Student: The target is YjcQ protein from Coriobacteriales: MAKNDMYVVMYRIIAYLYDCMKRGVEPEDAMWSSHAMGIPESYWTSIVEQLVSHGYITGVGIEEYFGGERMVSIFRPEVTMEGLAFAEENSMMGKARKFLQDAKAAIPFI

The starting binder is a nanobody, numbered sequentially along its chain: QVQLVETGGGLVQPGGSLRLSCTASGFTIKYYPMTWYRQAPGKQRELVAVISSSGSRTNYTDSVRGRFTISRDNTKNMVYLQMNSLKPEDTAVYYCNVGNSGSWGQGTQVTVSS

Modelled complex:
Amino acid sequence: MAKNDMYVVMYRIIAYLYDCMKRGVEPEDAMWSSHAMGIPESYWTSIVEQLVSHGYITGVGIEEYFGGERMVSIFRPEVTMEGLAFAEENSMMGKARKFLQDAKAAIPFI
Amino acid sequence: QVQLVETGGGLVQPGGSLRLSCTASGFTIKYYPMTWYRQAPGKQRELVAVISSSGSRTNYTDSVRGRFTISRDNTKNMVYLQMNSLKPEDTAVYYCNVGNSGSWGQGTQVTVSS
Repeated sequence: MAKNDMYVVMYRIIAYLYDCMKRGVEPEDAMWSSHAMGIPESYWTSIVEQLVSHGYITGVGIEEYFGGERMVSIFRPEVTMEGLAFAEENSMMGKARKFLQDAKAAIPFI
Repeated sequence: QVQLVETGGGLVQPGGSLRLSCTASGFTIKYYPMTWYRQAPGKQRELVAVISSSGSRTNYTDSVRGRFTISRDNTKNMVYLQMNSLKPEDTAVYYCNVGNSGSWGQGTQVTVSS
């Protein structure tokens, strides 16, 4: 697994948003952006679209312009119970968590 | 109450410039992509430009690329369209919008004629 793996990025997003929910603070867009993840914006957008379409996060919309330009609107993003279950029970998310732990990545939210 | 008010339209000669403004009230634009549309008489409304919520990404319909510039000031809750090198075919009512929501105001008329 690598830092840019889709499941690693999804885990980091869910972990950050859930930490914000537990502390009662509004997530900062910069903390979970494509720049923060070190990935292209188009890839980040695809990952966020997967999270939204599966009902793992709310408060995020994706709209398409000019027949292909996708843009994300972010309004108080939160993790759902389904998103938490996905992070805990999915085998690839388990591998992503282990990768982050082994890399001694800061996971202050887990 | 959510409201978008467009201003800055007018009559201008070909090659001229205009700057359109969109003032939003009842909500903050900072969370959303913002758009400009235009509608000429007898034609369907078309998307002209879009700007991301932070302002970092923009896109345009081909016929205005290089001539029009969309911008935003989230602290003033405003969106702008700078229109340079105007042509008769740019004549239309211009509308700003929240993304592609379809909630239209009155718009502002732009007329390019000699």

Tutor: Every structure and binding effect here is a model's prediction, and none has been measured.

Student: Binder S52, in CDR2, only grazes target M71. What would you expect from S to T at position 52?

Tutor: Expect much weaker binding, likely. The mutant has no convincing modelled pose, so the starting design remains the incumbent. Threonine's extra methyl may not fit, but there are no contacts to confirm that.

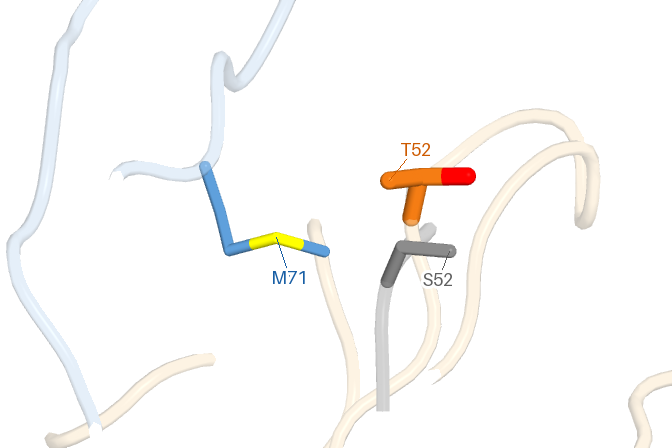
S to T at position 52 near target M71, with the old side chain gray, the new one orange and target residues blue. Only one of the repeated predictions is pictured each time, with dashes for its possible hydrogen bonds; the text counts only contacts that most of the models share.

Student: Binder R57, in CDR2, rests against target E41, forms a salt bridge with E69 and hydrogen-bonds to the R70 backbone. Does R to K at position 57 hurt binding?

Tutor: No, it is predicted to help, and this mutant becomes the incumbent. Lysine keeps those contacts and adds a salt bridge to target E41. Its compact charged tip seems better placed to serve both glutamates.

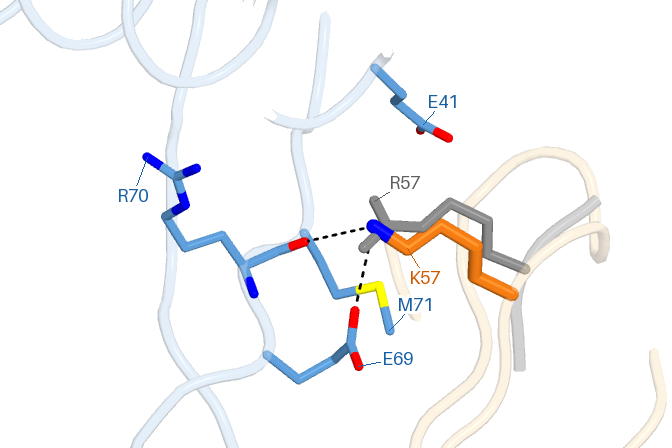
R to K at position 57, with target E41, E69, R70 and M71.

Student: Binder S53, also in CDR2, just brushes target V72. Does S to Y at position 53 leave affinity intact?

Tutor: Predicted affinity actually rises sharply, so the swap is carried forward. Tyrosine lies against target W44 and I74, probably covering hydrophobic surface that serine cannot reach. Binder S52 and S54 gain hydrogen bonds to target E41, and S52 settles against M71, although binder Y31 loses target F75.

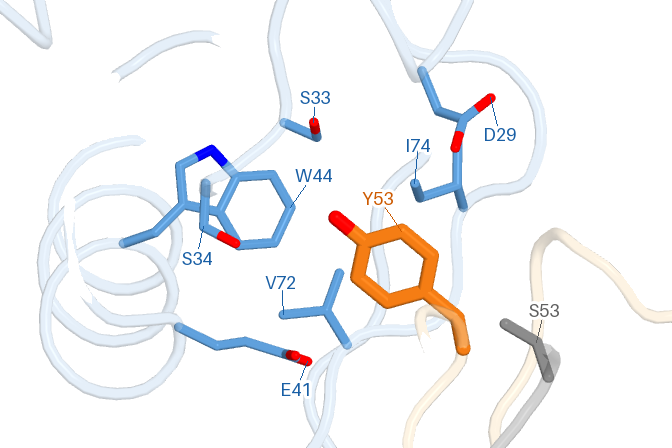
S to Y at position 53, with target E41, W44, V72 and I74.

Student: Binder P33, in CDR1, sits against target Y65, M71, V72 and S73. Predict the effect of P to Y at position 33 on complex formation.

Tutor: It is predicted to be strongly disfavoured, with no reliable pose, and the incumbent stays. Proline is compact and stiffens the backbone, so tyrosine may crowd the site or unsettle the loop.

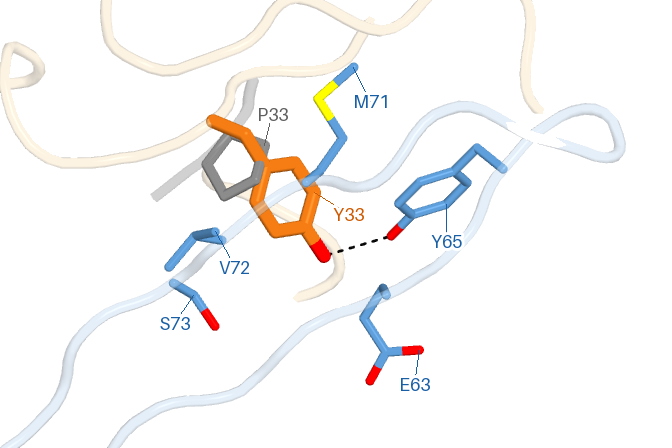
P to Y at position 33, with target Y65, M71, V72 and S73.

Student: Binder Y31, in CDR1, leans on target I74, and their backbones share a hydrogen bond. Could Y to H at position 31 cost some grip?

Tutor: No, the modelled grip tightens, making this the incumbent. Histidine keeps both interactions with target I74 and also touches and hydrogen-bonds to D29, while binder P33 loses target Y65. The smaller polar ring plausibly suits that carboxylate better.

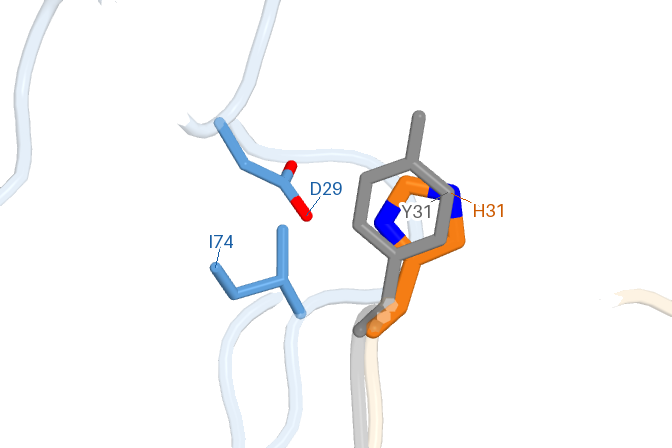
Y to H at position 31, with target D29 and I74.

Student: In this incumbent, binder P33 touches target M71, V72 and S73. What would you expect from P to Y at position 33 now?

Tutor: Again, expect much weaker binding. This time there is a pose, with tyrosine against target E63, Y65 and M71 and hydrogen-bonded to Y65. Binder K57 also gains packing with target E69. But binder T35 loses target Y65, and binder S52 loses E41 and M71, suggesting that the ring makes room at its neighbours' expense.

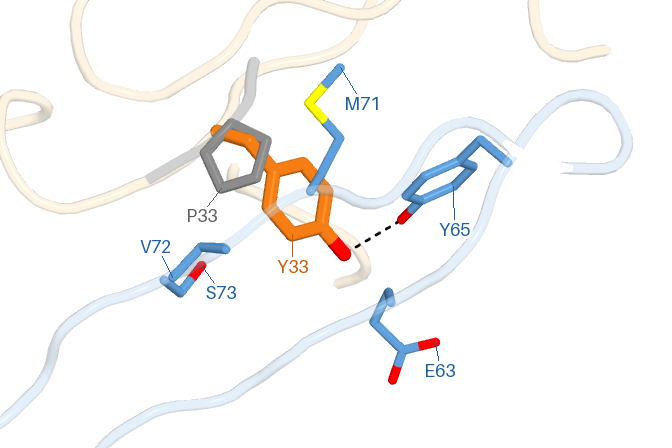
P to Y at position 33, with target E63, Y65, M71, V72 and S73.

Student: Binder N100, in CDR3, rests on target Y65. Does N to G at position 100 hurt binding?

Tutor: No, it is predicted to be essentially neutral, and the incumbent stands. Glycine only skims target E63 and Y65, while some packing shifts elsewhere. The asparagine side chain apparently contributes little.

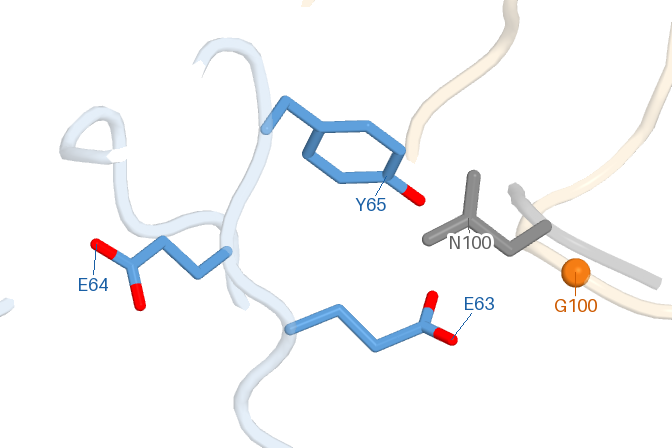
N to G at position 100, with target E63, E64 and Y65.

Student: Binder Y53 lies against target W44 and I74. Does Y to R at position 53 leave affinity intact?

Tutor: No, predicted affinity drops. Arginine touches target V72 and I74 and hydrogen-bonds to the V72 backbone, but leaves W44. Binder S52 and S54 lose their hydrogen bonds to target E41, and binder K57 loses its bond to the R70 backbone. A flexible, charged chain seems a poor substitute for the ring.

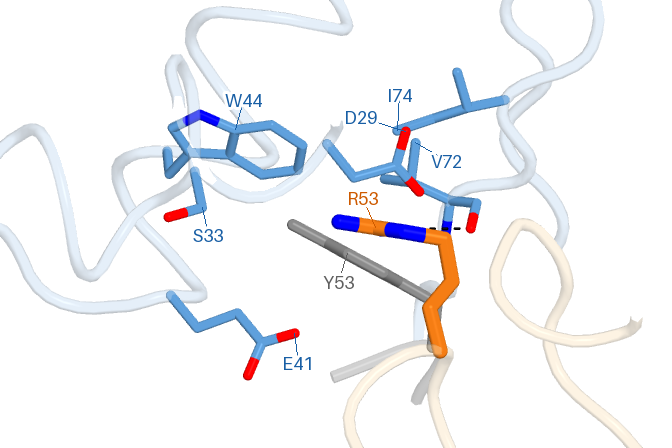
Y to R at position 53, with target E41, W44, V72 and I74.

Student: Binder S56, in CDR2, touches and hydrogen-bonds to target E41. Predict the effect of S to D at position 56 on complex formation.

Tutor: It is predicted to be about unaffected, so the incumbent stays. Aspartate gives up the hydrogen bond and puts negative charge near target E41, which binder K57 no longer packs against. That sounds costly, and the contacts don't explain why it is tolerated.

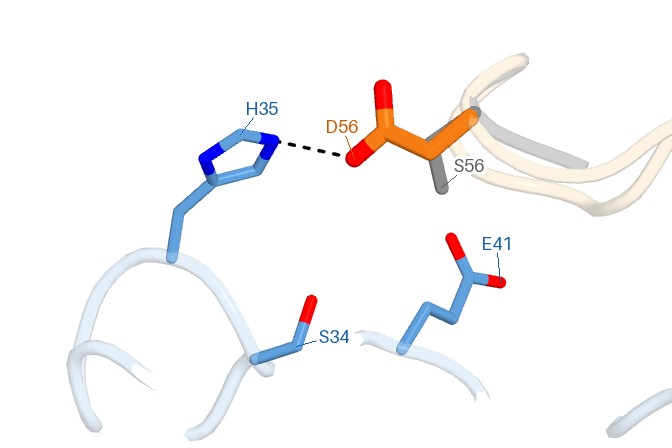
S to D at position 56, with target S34, H35 and E41.

Student: Binder G99, in CDR3, makes only glancing contact with target E63 and Y65. Could G to N at position 99 cost some grip?

Tutor: No, the computed grip stays much as before, and the swap is not kept. Asparagine hydrogen-bonds to target S73, and packing elsewhere is both gained and lost. The new bond may merely replace one with water.

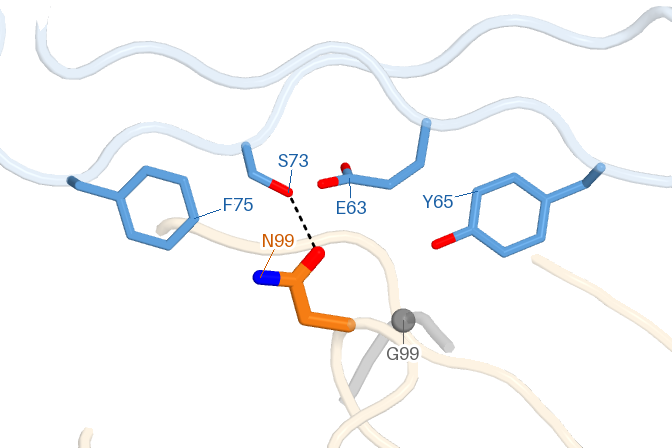
G to N at position 99, with target E63, Y65, S73 and F75.

Student: Binder N100 still rests on target Y65. What would you expect from N to Y at position 100?

Tutor: Expect roughly unchanged binding, with the same incumbent. Tyrosine meets target F75 instead, while binder P33 picks up Y65. Since glycine, asparagine and tyrosine fare alike, this position probably carries little of the interface.

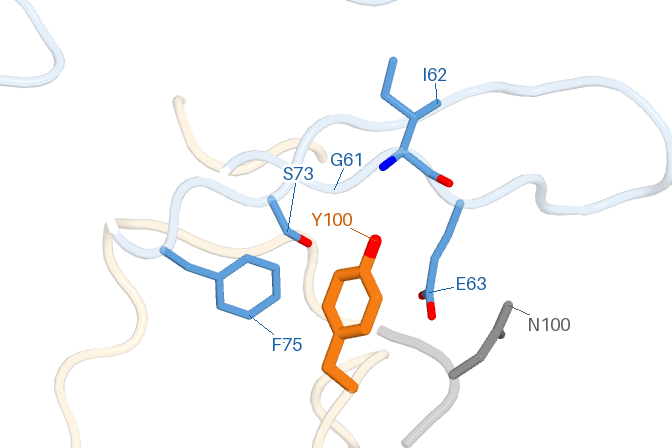
N to Y at position 100, with the old binder overlaid on the new pose beside target E63, S73 and F75.

Student: Binder P33 is nestled against target M71, V72 and S73. Does P to R at position 33 hurt binding?

Tutor: Yes, predicted binding suffers badly, and no trustworthy pose emerges. Like tyrosine, arginine is much larger than proline and lacks its backbone constraint. Either difference could be responsible.

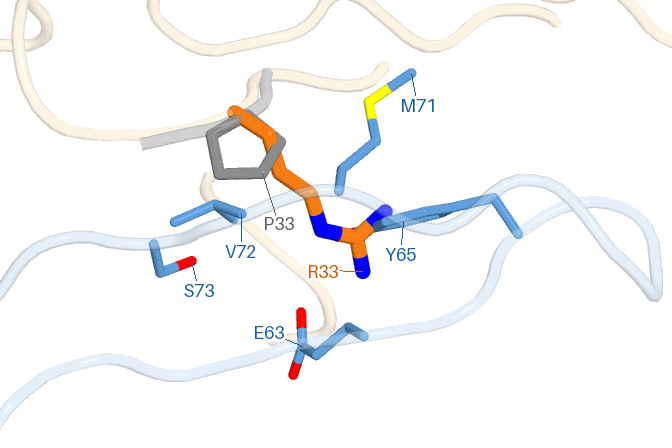
P to R at position 33, overlaid on the earlier design's pose beside target Y65, M71, V72 and S73.

Student: Return to binder Y53, against target W44 and I74. Does Y to M at position 53 leave affinity intact?

Tutor: No, computed affinity falls. Methionine reaches the same target residues, and binder P33 gains Y65, so the contacts alone don't explain it. Perhaps a flat, rigid ring covers this patch better than a flexible hydrophobic chain.

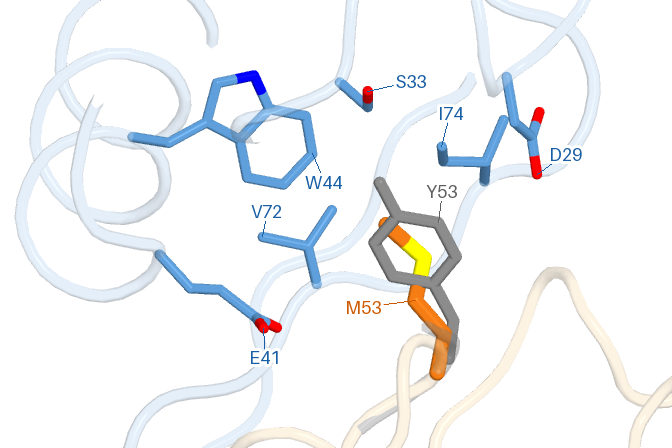
Y to M at position 53, with target W44, V72 and I74.

Student: Binder I51, in CDR2, hardly reaches target M71. Predict the effect of I to F at position 51 on complex formation.

Tutor: It is predicted to be strongly disfavoured. Phenylalanine has equally little contact with target M71. Binder Y53 gains target V72, but binder S52 loses its hydrogen bond to E41. Position 51 usually faces into a nanobody's fold, so extra bulk may distort CDR2, though these small contact changes hardly account for so large a drop.

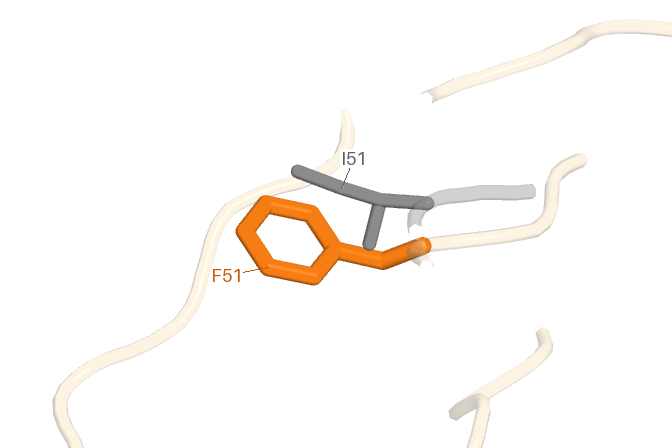
I to F at position 51, with no target residue near enough to draw.

Student: Binder T58, in CDR2, lightly brushes target E69. Could T to I at position 58 cost some grip?

Tutor: No, the predicted grip is about the same, and the incumbent holds. Isoleucine makes no lasting contact with the target, so this side chain probably lies outside the working interface.

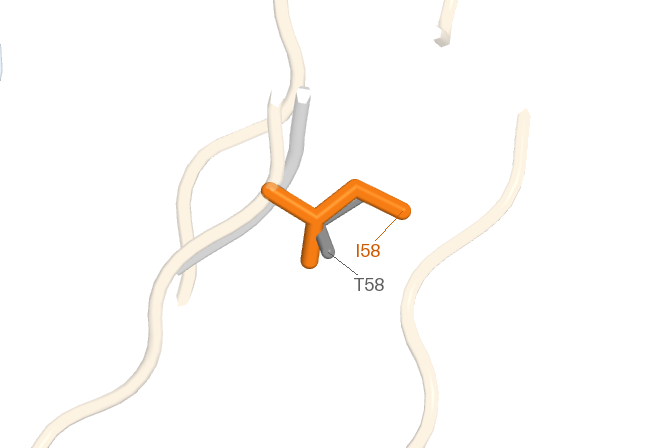
T to I at position 58, with no target residue near enough to draw.

Student: Binder Y53 still touches target W44 and I74. What would you expect from Y to V at position 53?

Tutor: Expect weaker binding, likely. Valine leaves both and only grazes target E41 and V72, while binder T61 loses target F66. Though hydrophobic, valine appears too short to reach the patch.

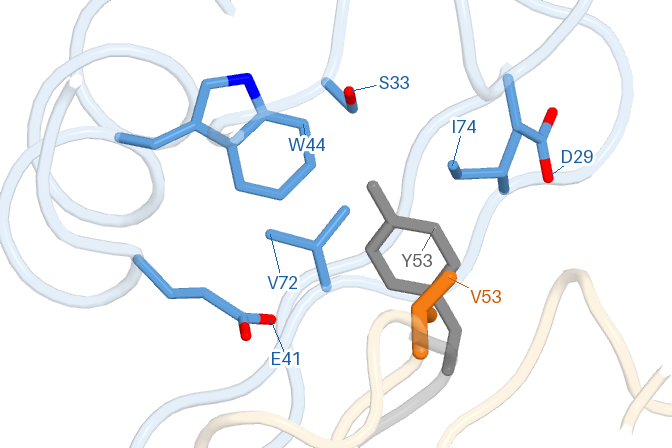
Y to V at position 53, with target E41, W44, V72 and I74.

Student: Which design comes out best overall?

Tutor: The one combining R to K at position 57, S to Y at position 53 and Y to H at position 31. It has a confidently modelled interface and is predicted to bind far better than the start: QVQLVETGGGLVQPGGSLRLSCTASGFTIKHYPMTWYRQAPGKQRELVAVISYSGSKTNYTDSVRGRFTISRDNTKNMVYLQMNSLKPEDTAVYYCNVGNSGSWGQGTQVTVSS

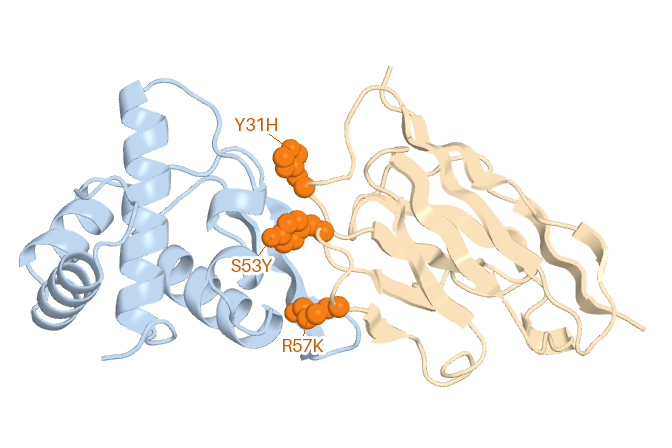
The final complex, with the target pale blue, the binder pale orange and the changed side chains as orange spheres.

Student: What does this target want from a binder?

Tutor: The predictions favour an aromatic ring at binder position 53 against target W44 and I74, where tyrosine beats serine, arginine, methionine and valine. They favour lysine at 57 near target E41 and E69, and histidine at 31 to hydrogen-bond with target D29 while keeping the backbone link to I74.

Binder S52, S54 and S56 hydrogen-bond to target E41, although S56 appears replaceable. Binder T35, L47, V50, N59 and T61 cover the area around target Y65 and F66, but no mutant probes their preferences. Positions 58, 99 and 100 tolerate the swaps tried without gaining from them.

Above all, the predictions favour keeping binder P33, I51 and S52 and avoiding added bulk there, even when a larger side chain offers new contacts.